# Substitutions in a nanobody designed against 3-hexulose-6-phosphate isomerase

The target was 3-hexulose-6-phosphate isomerase from Euryarchaeota.

Target sequence: MNVKSSVRNIISEISSVMEEIDENTVEEVISEILKANKIFIVGAGRSGLVGKAFAMRLMQIGFKVYVVGETITPSMEEGDLLIAISNSGETKSVCLASQIAMTIKGNLIGITSNKNSRLAKKSTKSIIIDAKHRTDPTRFVQKGFHNEVPSFAPLGTLFEVSTFLFFEGLIGSLMERTNRKEEDLKKMHSVLE

Starting nanobody, numbered sequentially along the chain: QVQLQESGGGLVAAGGSLRLSCAASGNLNIVLLFGWYRQAPGKERELVASIAYLGITDYADSVKGRFTISRDNAKNTVYLAMASLKPEDTAVYYCAALVILGSSRSSSRAEEEAYWGQGTQVTVSS

Co-folded model of the target and the binder:
Amino acid sequence: MNVKSSVRNIISEISSVMEEIDENTVEEVISEILKANKIFIVGAGRSGLVGKAFAMRLMQIGFKVYVVGETITPSMEEGDLLIAISNSGETKSVCLASQIAMTIKGNLIGITSNKNSRLAKKSTKSIIIDAKHRTDPTRFVQKGFHNEVPSFAPLGTLFEVSTFLFFEGLIGSLMERTNRKEEDLKKMHSVLE
Amino acid sequence: QVQLQESGGGLVAAGGSLRLSCAASGNLNIVLLFGWYRQAPGKERELVASIAYLGITDYADSVKGRFTISRDNAKNTVYLAMASLKPEDTAVYYCAALVILGSSRSSSRAEEEAYWGQGTQVTVSS
Repeated sequence: MNVKSSVRNIISEISSVMEEIDENTVEEVISEILKANKIFIVGAGRSGLVGKAFAMRLMQIGFKVYVVGETITPSMEEGDLLIAISNSGETKSVCLASQIAMTIKGNLIGITSNKNSRLAKKSTKSIIIDAKHRTDPTRFVQKGFHNEVPSFAPLGTLFEVSTFLFFEGLIGSLMERTNRKEEDLKKMHSVLE
Repeated sequence: QVQLQESGGGLVAAGGSLRLSCAASGNLNIVLLFGWYRQAPGKERELVASIAYLGITDYADSVKGRFTISRDNAKNTVYLAMASLKPEDTAVYYCAALVILGSSRSSSRAEEEAYWGQGTQVTVSS
């Protein structure tokens, strides 16, 4: 499989995964980000790298953002938000940080591929990036894929790339909402009635 | 429904100061933008100042350096501190807000609506 074919397969899978995300949940996540006093981001390995990229973008907008495990991080307090990223939703360090957030009555948003995971169950809101679709062996047998060459993305790659793009979508919405101007008022309603 | 309640208007001598406030209440989630507008007799309503959710401000040239807009997101309240007032500042001042509504099964799309206050009179005497 060449690079272009691999990229096309990844893009196709991401499109499918994104269509499954509930827009109401996305709006609630945006609201939690806007209302939060401080935002903490946690993830391990490649999920941690995706989280750091998101944190940098949030900081550029003007949010108070901290990556858990960086050198200087203030204590989380009630009214703060933890955004926790784990493909499995079972990563020990992520689940520990999530438990601490809930113990101090912070808010928790979980980003995971597993709606039944510890992370998803603990979360106030969860975004499910269902990236397991292409690697399920029972799906091939039941769907009769034996005629086609299977194309797999590594489970971790599809989750992290999908999450990265989802976060870029969130950034676009947050930038628009935090930078509203007079013309936005005029478009919505008459000034006088 | 969302309601905007202005206060702080009145009569003041030229060179004086006033502080307007406007509280948003009702079925709202977040106020994305507050604005202060004014309308003098026989003139069209004009923007005085606006402030976005994270504090980015914009001012009309006629009030720059004399007026300061600020907001308290926890109270859904916007303020306009007016200093060095001139007779030309005499107008009805209106609060406006662009809000995300808090209602409705958390609507699948954020419903953004603009609301206007009833206005408060500011009169600057010579």

All structures and binding effects described here were computed rather than measured, and may be mistaken.

## L33M+Y53F

Introducing L33M+Y53F into the starting design greatly loosened its predicted grip on the target. In CDR1, L33 had rested against target R180, K181 and L185, while Y53 in CDR2 lay against target L34 and T178 and hydrogen-bonded to the L34 backbone. Methionine is more flexible than leucine, and phenylalanine lacks tyrosine's hydroxyl, but the candidate could not be placed reliably and neither substitution could be singled out.

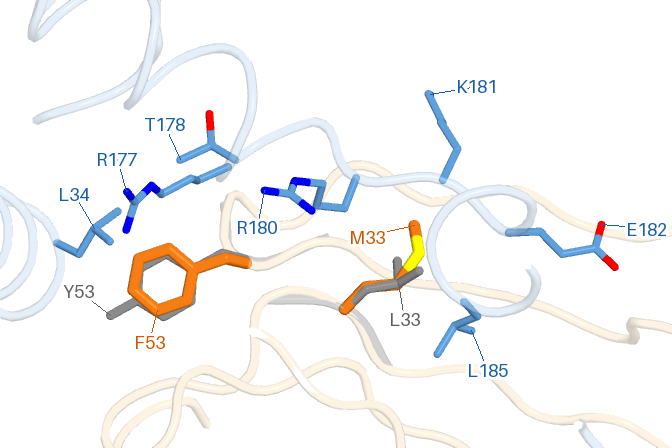
L33M+Y53F laid onto the earlier pose near target L34, T178, R180 and L185, with old side chains gray, new ones orange and target residues blue. In every panel, a dashed line is a polar contact in that particular model; the text counts only contacts that most of the models share.

## L98K

For L98K, predicted binding was much lower. The CDR3 leucine had sat against target R180, L185 and M188. No dependable pose emerged for the lysine, whose charge was probably ill suited to two nonpolar neighbors and an arginine.

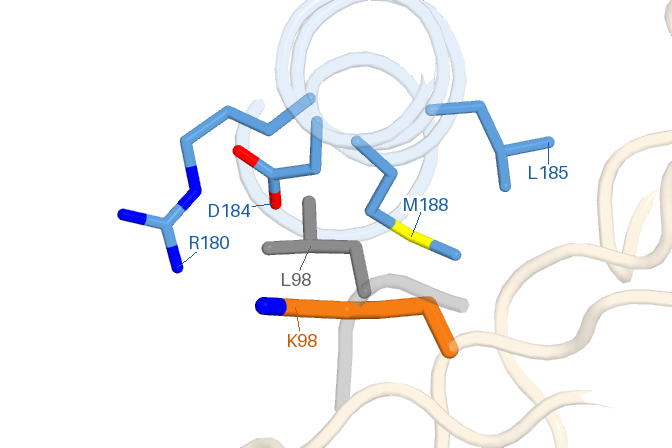
L98K with target R180, D184, L185 and M188.

## L32E+Y53V

In simulations of the complex, the L32E+Y53V candidate was predicted to bind less favorably than the starting design. L32 in CDR1 had lain along target R177 and R180. Glutamate could in principle pair with either arginine, but sacrifices nonpolar surface, and valine offers much less reach than tyrosine toward target L34 and T178. The pose was uncertain, and the two effects could not be separated.

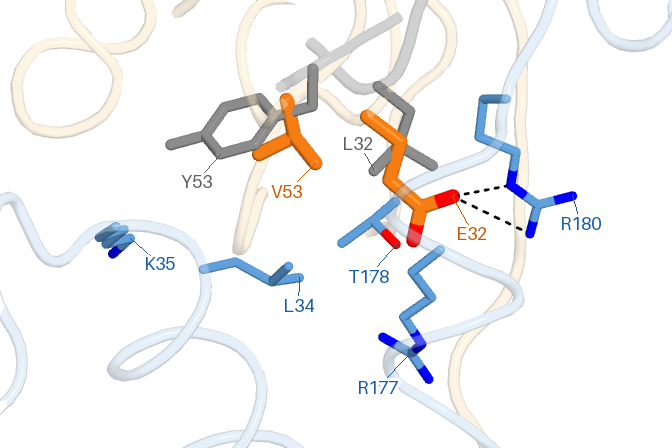
L32E+Y53V with target L34, K35, R177, T178 and R180.

## L54I

L54I probably made a worse binder. The CDR2 leucine had fitted against target I61, G62, F63 and T178, and the isoleucine candidate had no well-defined placement. Since the two side chains are isomers, the result suggested that shape mattered here, with branching next to the backbone fitting less well.

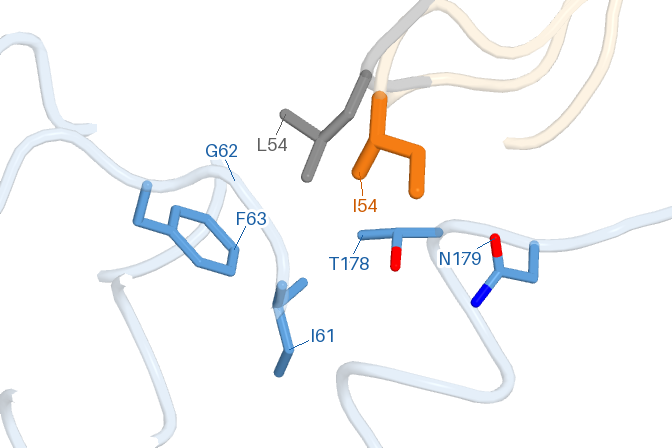
L54I laid onto the earlier pose, with target I61, G62, F63 and T178.

## A52Y+A110Y

Adding A52Y+A110Y sharply weakened the modelled hold on the target. A52 in CDR2 had only grazed target T178, N179 and R180, as A110 in CDR3 had grazed target E27 and R177. Either new aromatic ring may have been too large for its space, although the lack of a credible pose left this unresolved.

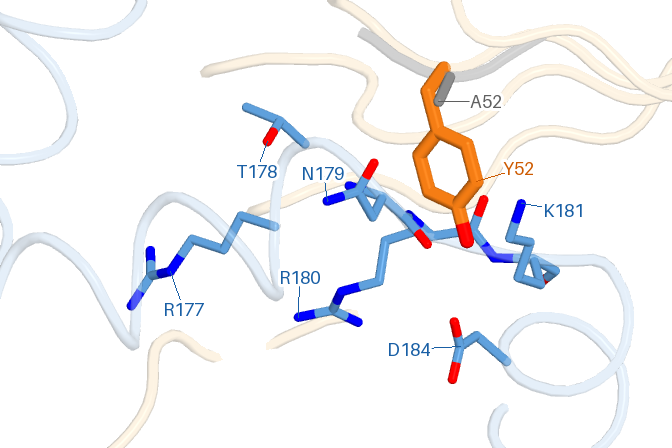
A52Y laid onto the earlier pose, with target T178, N179 and R180.

## E112Y

For E112Y, computed binding was far lower. E112 in CDR3 had formed a salt bridge with target R180, which a neutral tyrosine cannot reproduce. The candidate was not positioned with any certainty, and either the missing charge or the added bulk could have been responsible.

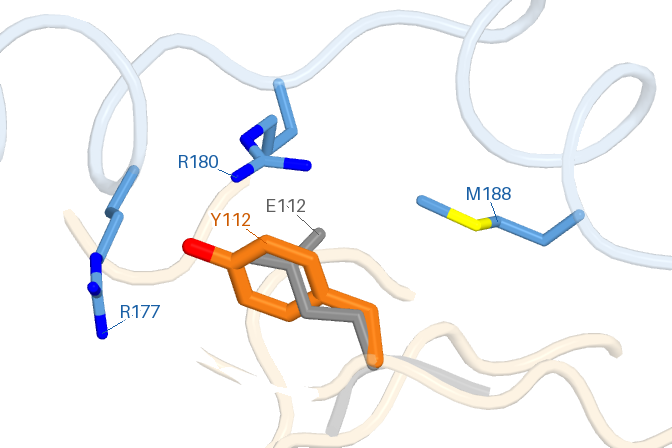
E112Y laid onto the earlier pose, with target R177, R180 and M188.

## L33K

In simulations, the L33K candidate was predicted to bind much less favorably than the starting design. No reliable arrangement replaced the leucine's contacts with target R180, K181 and L185. Arginine and lysine have hydrocarbon stems against which leucine can rest, whereas another lysine would probably be repelled by their charged ends.

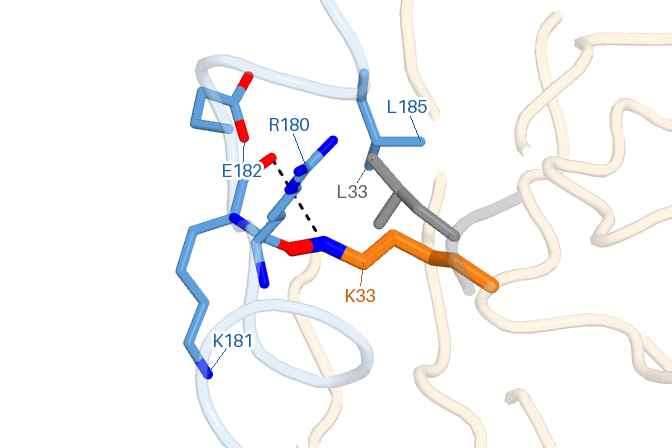
L33K with target R180, K181, E182 and L185.

## S108K+E113K

S108K+E113K was probably neutral for binding and was not retained. In CDR3, the backbone hydrogen bond from S108 to target N24 gave way to a glancing contact, while position 113 had no persistent contact as either residue. Binder L98 and R109 gained contacts with target D184 and E27, respectively, and framework W116 left target V191. These peripheral positions appeared to tolerate added positive charge.

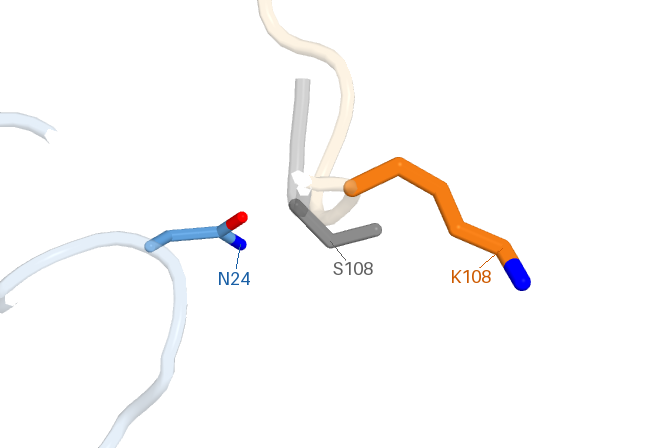
S108K with target N24.

## E112I

Placing E112I in the starting design markedly loosened its predicted grip. Isoleucine could not maintain the salt bridge to target R180, and no trustworthy pose was obtained. Because a smaller, aliphatic replacement fared as poorly as tyrosine, the lost negative charge became the likelier explanation for both.

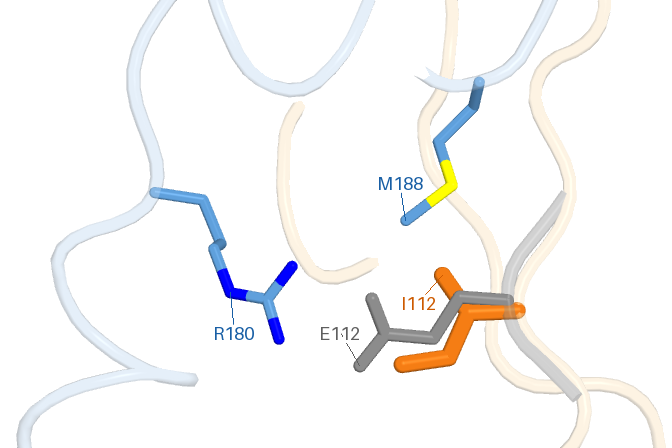
E112I laid onto the earlier pose, with target R180 and M188.

## I30V+I100E

For I30V+I100E, predicted binding was higher, and this candidate became the best design so far. In CDR1, the shorter V30 kept its contact with target L34 but no longer reached K35. In CDR3, I100 had scarcely met target R177, whereas E100 formed a salt bridge with it, despite lying near the like-charged target E27. Binder L98 also gained target D184, and W116 lost target V191. The new charge pair was a plausible source of the gain, but neither substitution was tested alone.

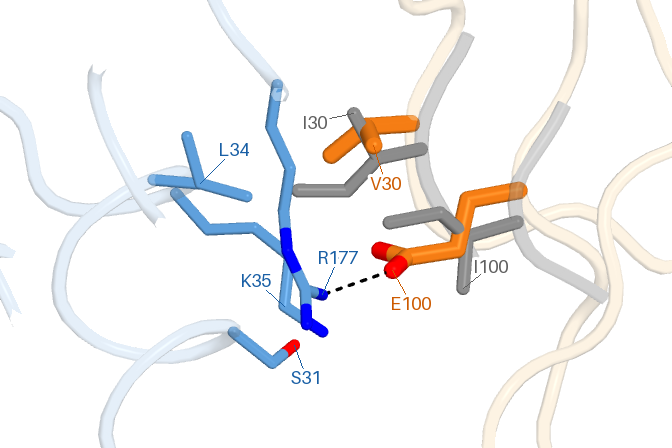
I30V+I100E with target S31, L34, K35 and R177.

## Y115W

In simulations, the Y115W candidate was predicted to bind less favorably than the best design so far. Neither tyrosine nor tryptophan at this CDR3 position made lasting contact with the target, so the contacts did not explain the decline.

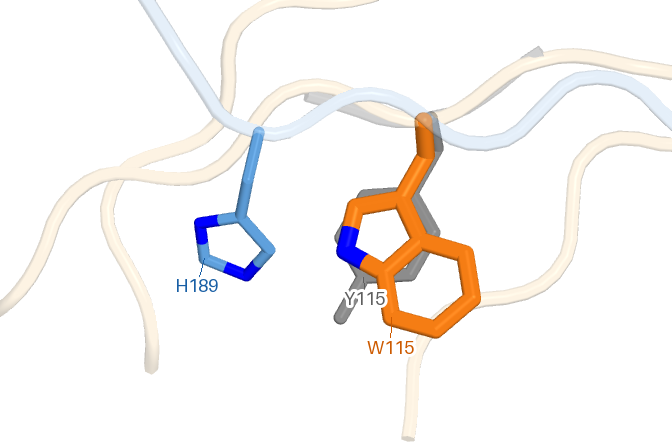
Y115W with target H189.

## A110P

A110P probably made a better binder, and it was carried forward with I30V+I100E. In the preceding design the CDR3 alanine had no stable target contact, whereas proline lightly touched target E27 and R177. Binder E100 no longer lay close to target E27, and W116 lost a contact with target L192. Proline restricts the backbone and may have held the loop in a shape that eased the repulsion between the glutamates.

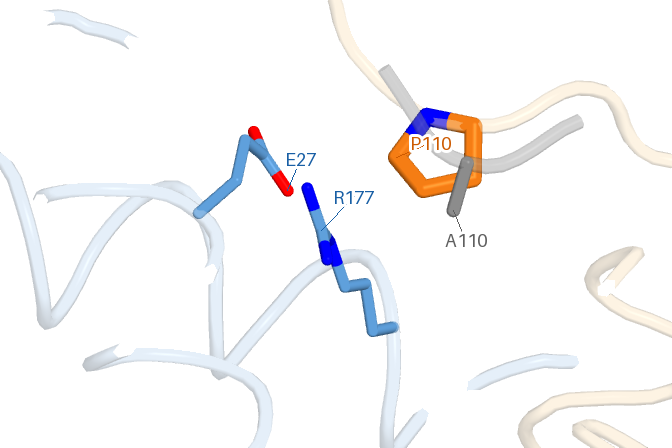
A110P with target E27 and R177.

## L54I+A97Y

Building L54I+A97Y into the best design so far severely weakened its modelled grip, leaving the pose undetermined. L54I again altered the side chain that met target I61, G62, F63 and T178, and had already been unfavorable alone. A97 in CDR3 had only brushed target L185. A tyrosine there may have added crowding, although its share of the loss was not isolated.

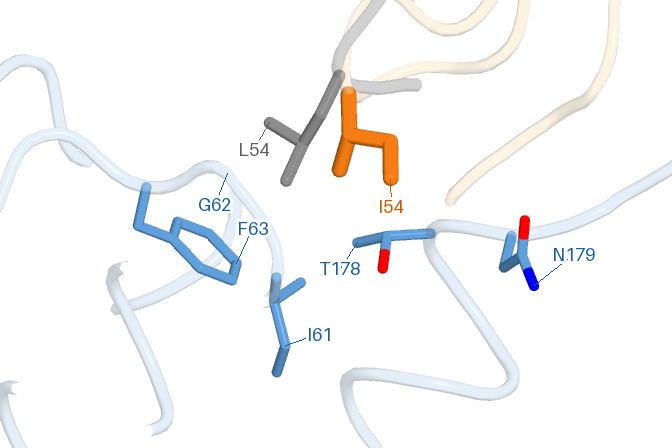
L54I laid onto the earlier pose, with target I61, G62, F63 and T178.

## S106R

For S106R, computed binding was essentially steady, and the serine was kept. Both side chains at this CDR3 position made only marginal contact with target N24, suggesting that the longer, charged arginine found no useful partner.

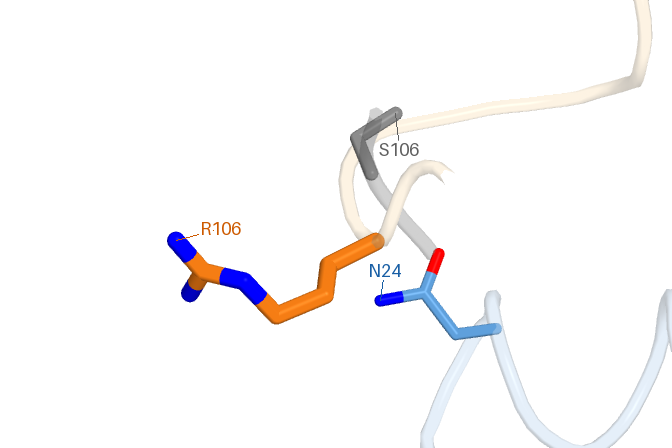
S106R beside target N24, with the old binder laid onto the new pose.

## Y53L

In simulations, the Y53L candidate was predicted to bind more favorably than the best design so far, which it replaced. Leucine retained the contact with target L34 but gave up the hydrogen bond to its backbone and the contact with target T178. Hydrogen bonds from binder N29 to target K35 and from binder Y37 to target E182 also disappeared, as did the contact of binder L32 with target R177.

These losses did not account for the gain, though leucine may simply have fitted the nonpolar L34 more comfortably. The tyrosine hydroxyl was evidently dispensable in this design, which cautioned against blaming its removal for the earlier results with phenylalanine and valine, each accompanied by a second substitution.

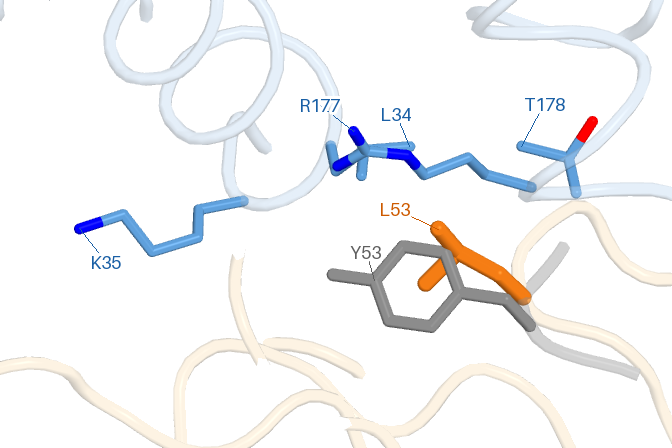
Y53L with target L34, K35, R177 and T178.

## N29Y+L98I

N29Y+L98I probably made a much worse binder. N29 in CDR1 had hydrogen-bonded to target S31 and rested against K35, whereas tyrosine merely leaned on S31. I98 kept target L185 and M188 but exchanged R180 for D184. Framework W116 gained target L192, while binder D58 came near the like-charged target E182. The lost hydrogen bond, the altered fit at position 98 and this repulsion could each have contributed.

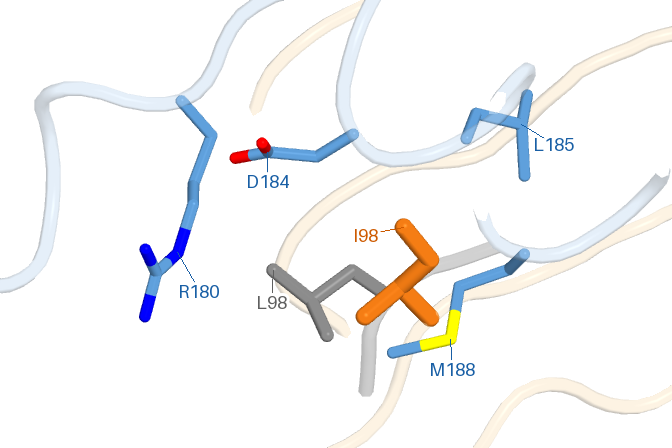
L98I with target R180, D184, L185 and M188.

## L98E

Introducing L98E into the best design so far greatly reduced its predicted hold. Glutamate formed a salt bridge with target R180, but the contacts with target L185 and M188 were lost and the pose shifted. Binder L33 left target K181, Y37 and D72 reached target H189 and N37, respectively, and D58 again approached target E182. Together with L98K, this suggested that neither charge could replace leucine's nonpolar fit.

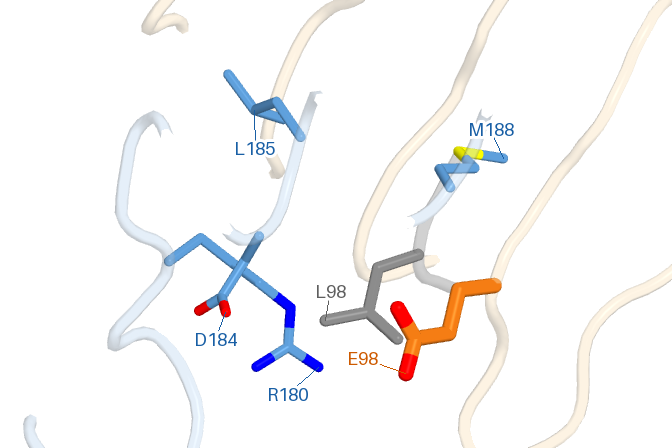
L98E with target R180, D184, L185 and M188.

## The final design and the preferences of the target

The best design overall carried I30V+Y53L+I100E+A110P. It was predicted to bind far better than the starting nanobody, with a confidently modelled interface.

Final sequence: QVQLQESGGGLVAAGGSLRLSCAASGNLNVVLLFGWYRQAPGKERELVASIALLGITDYADSVKGRFTISRDNAKNTVYLAMASLKPEDTAVYYCAALVELGSSRSSSRPEEEAYWGQGTQVTVSS

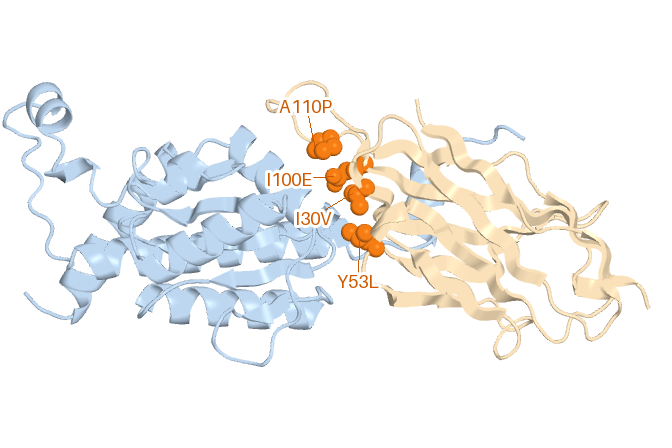
The final complex, with the target pale blue, the binder pale orange and side chains that differ from the start shown as orange spheres.

The predictions favored nonpolar contacts flanked by acidic side chains. Binder L33 and L98 both met target R180 and L185, with L98 extending to M188, and leucine was preferred at each. Binder L32, Y37, L47, A96 and A114 added contacts along the same stretch of the target. Glutamate at binder position 112 paired with target R180, and glutamate at 100, favored in combination with V30, paired with target R177.

In CDR2, the predictions favored leucine at both 53, against target L34, and 54, against target G62, F63 and T178. Binder V30 also met target L34, and N29 supplied a hydrogen bond to target S31. Proline was preferred at binder position 110, which lay with R109 against target E27. The substitutions tried at 106, 108 and 113 offered little.

The predictions argued against lysine at 33, either charge at 98, loss of the acid at 112, isoleucine at 54 and tryptophan at 115. Tyrosines in place of the alanines at 52, 97 and 110 were also suspect, though tested only in pairs of substitutions. A new salt bridge accompanied a predicted gain where the old side chain had contributed little, but not where it displaced a well-fitted leucine.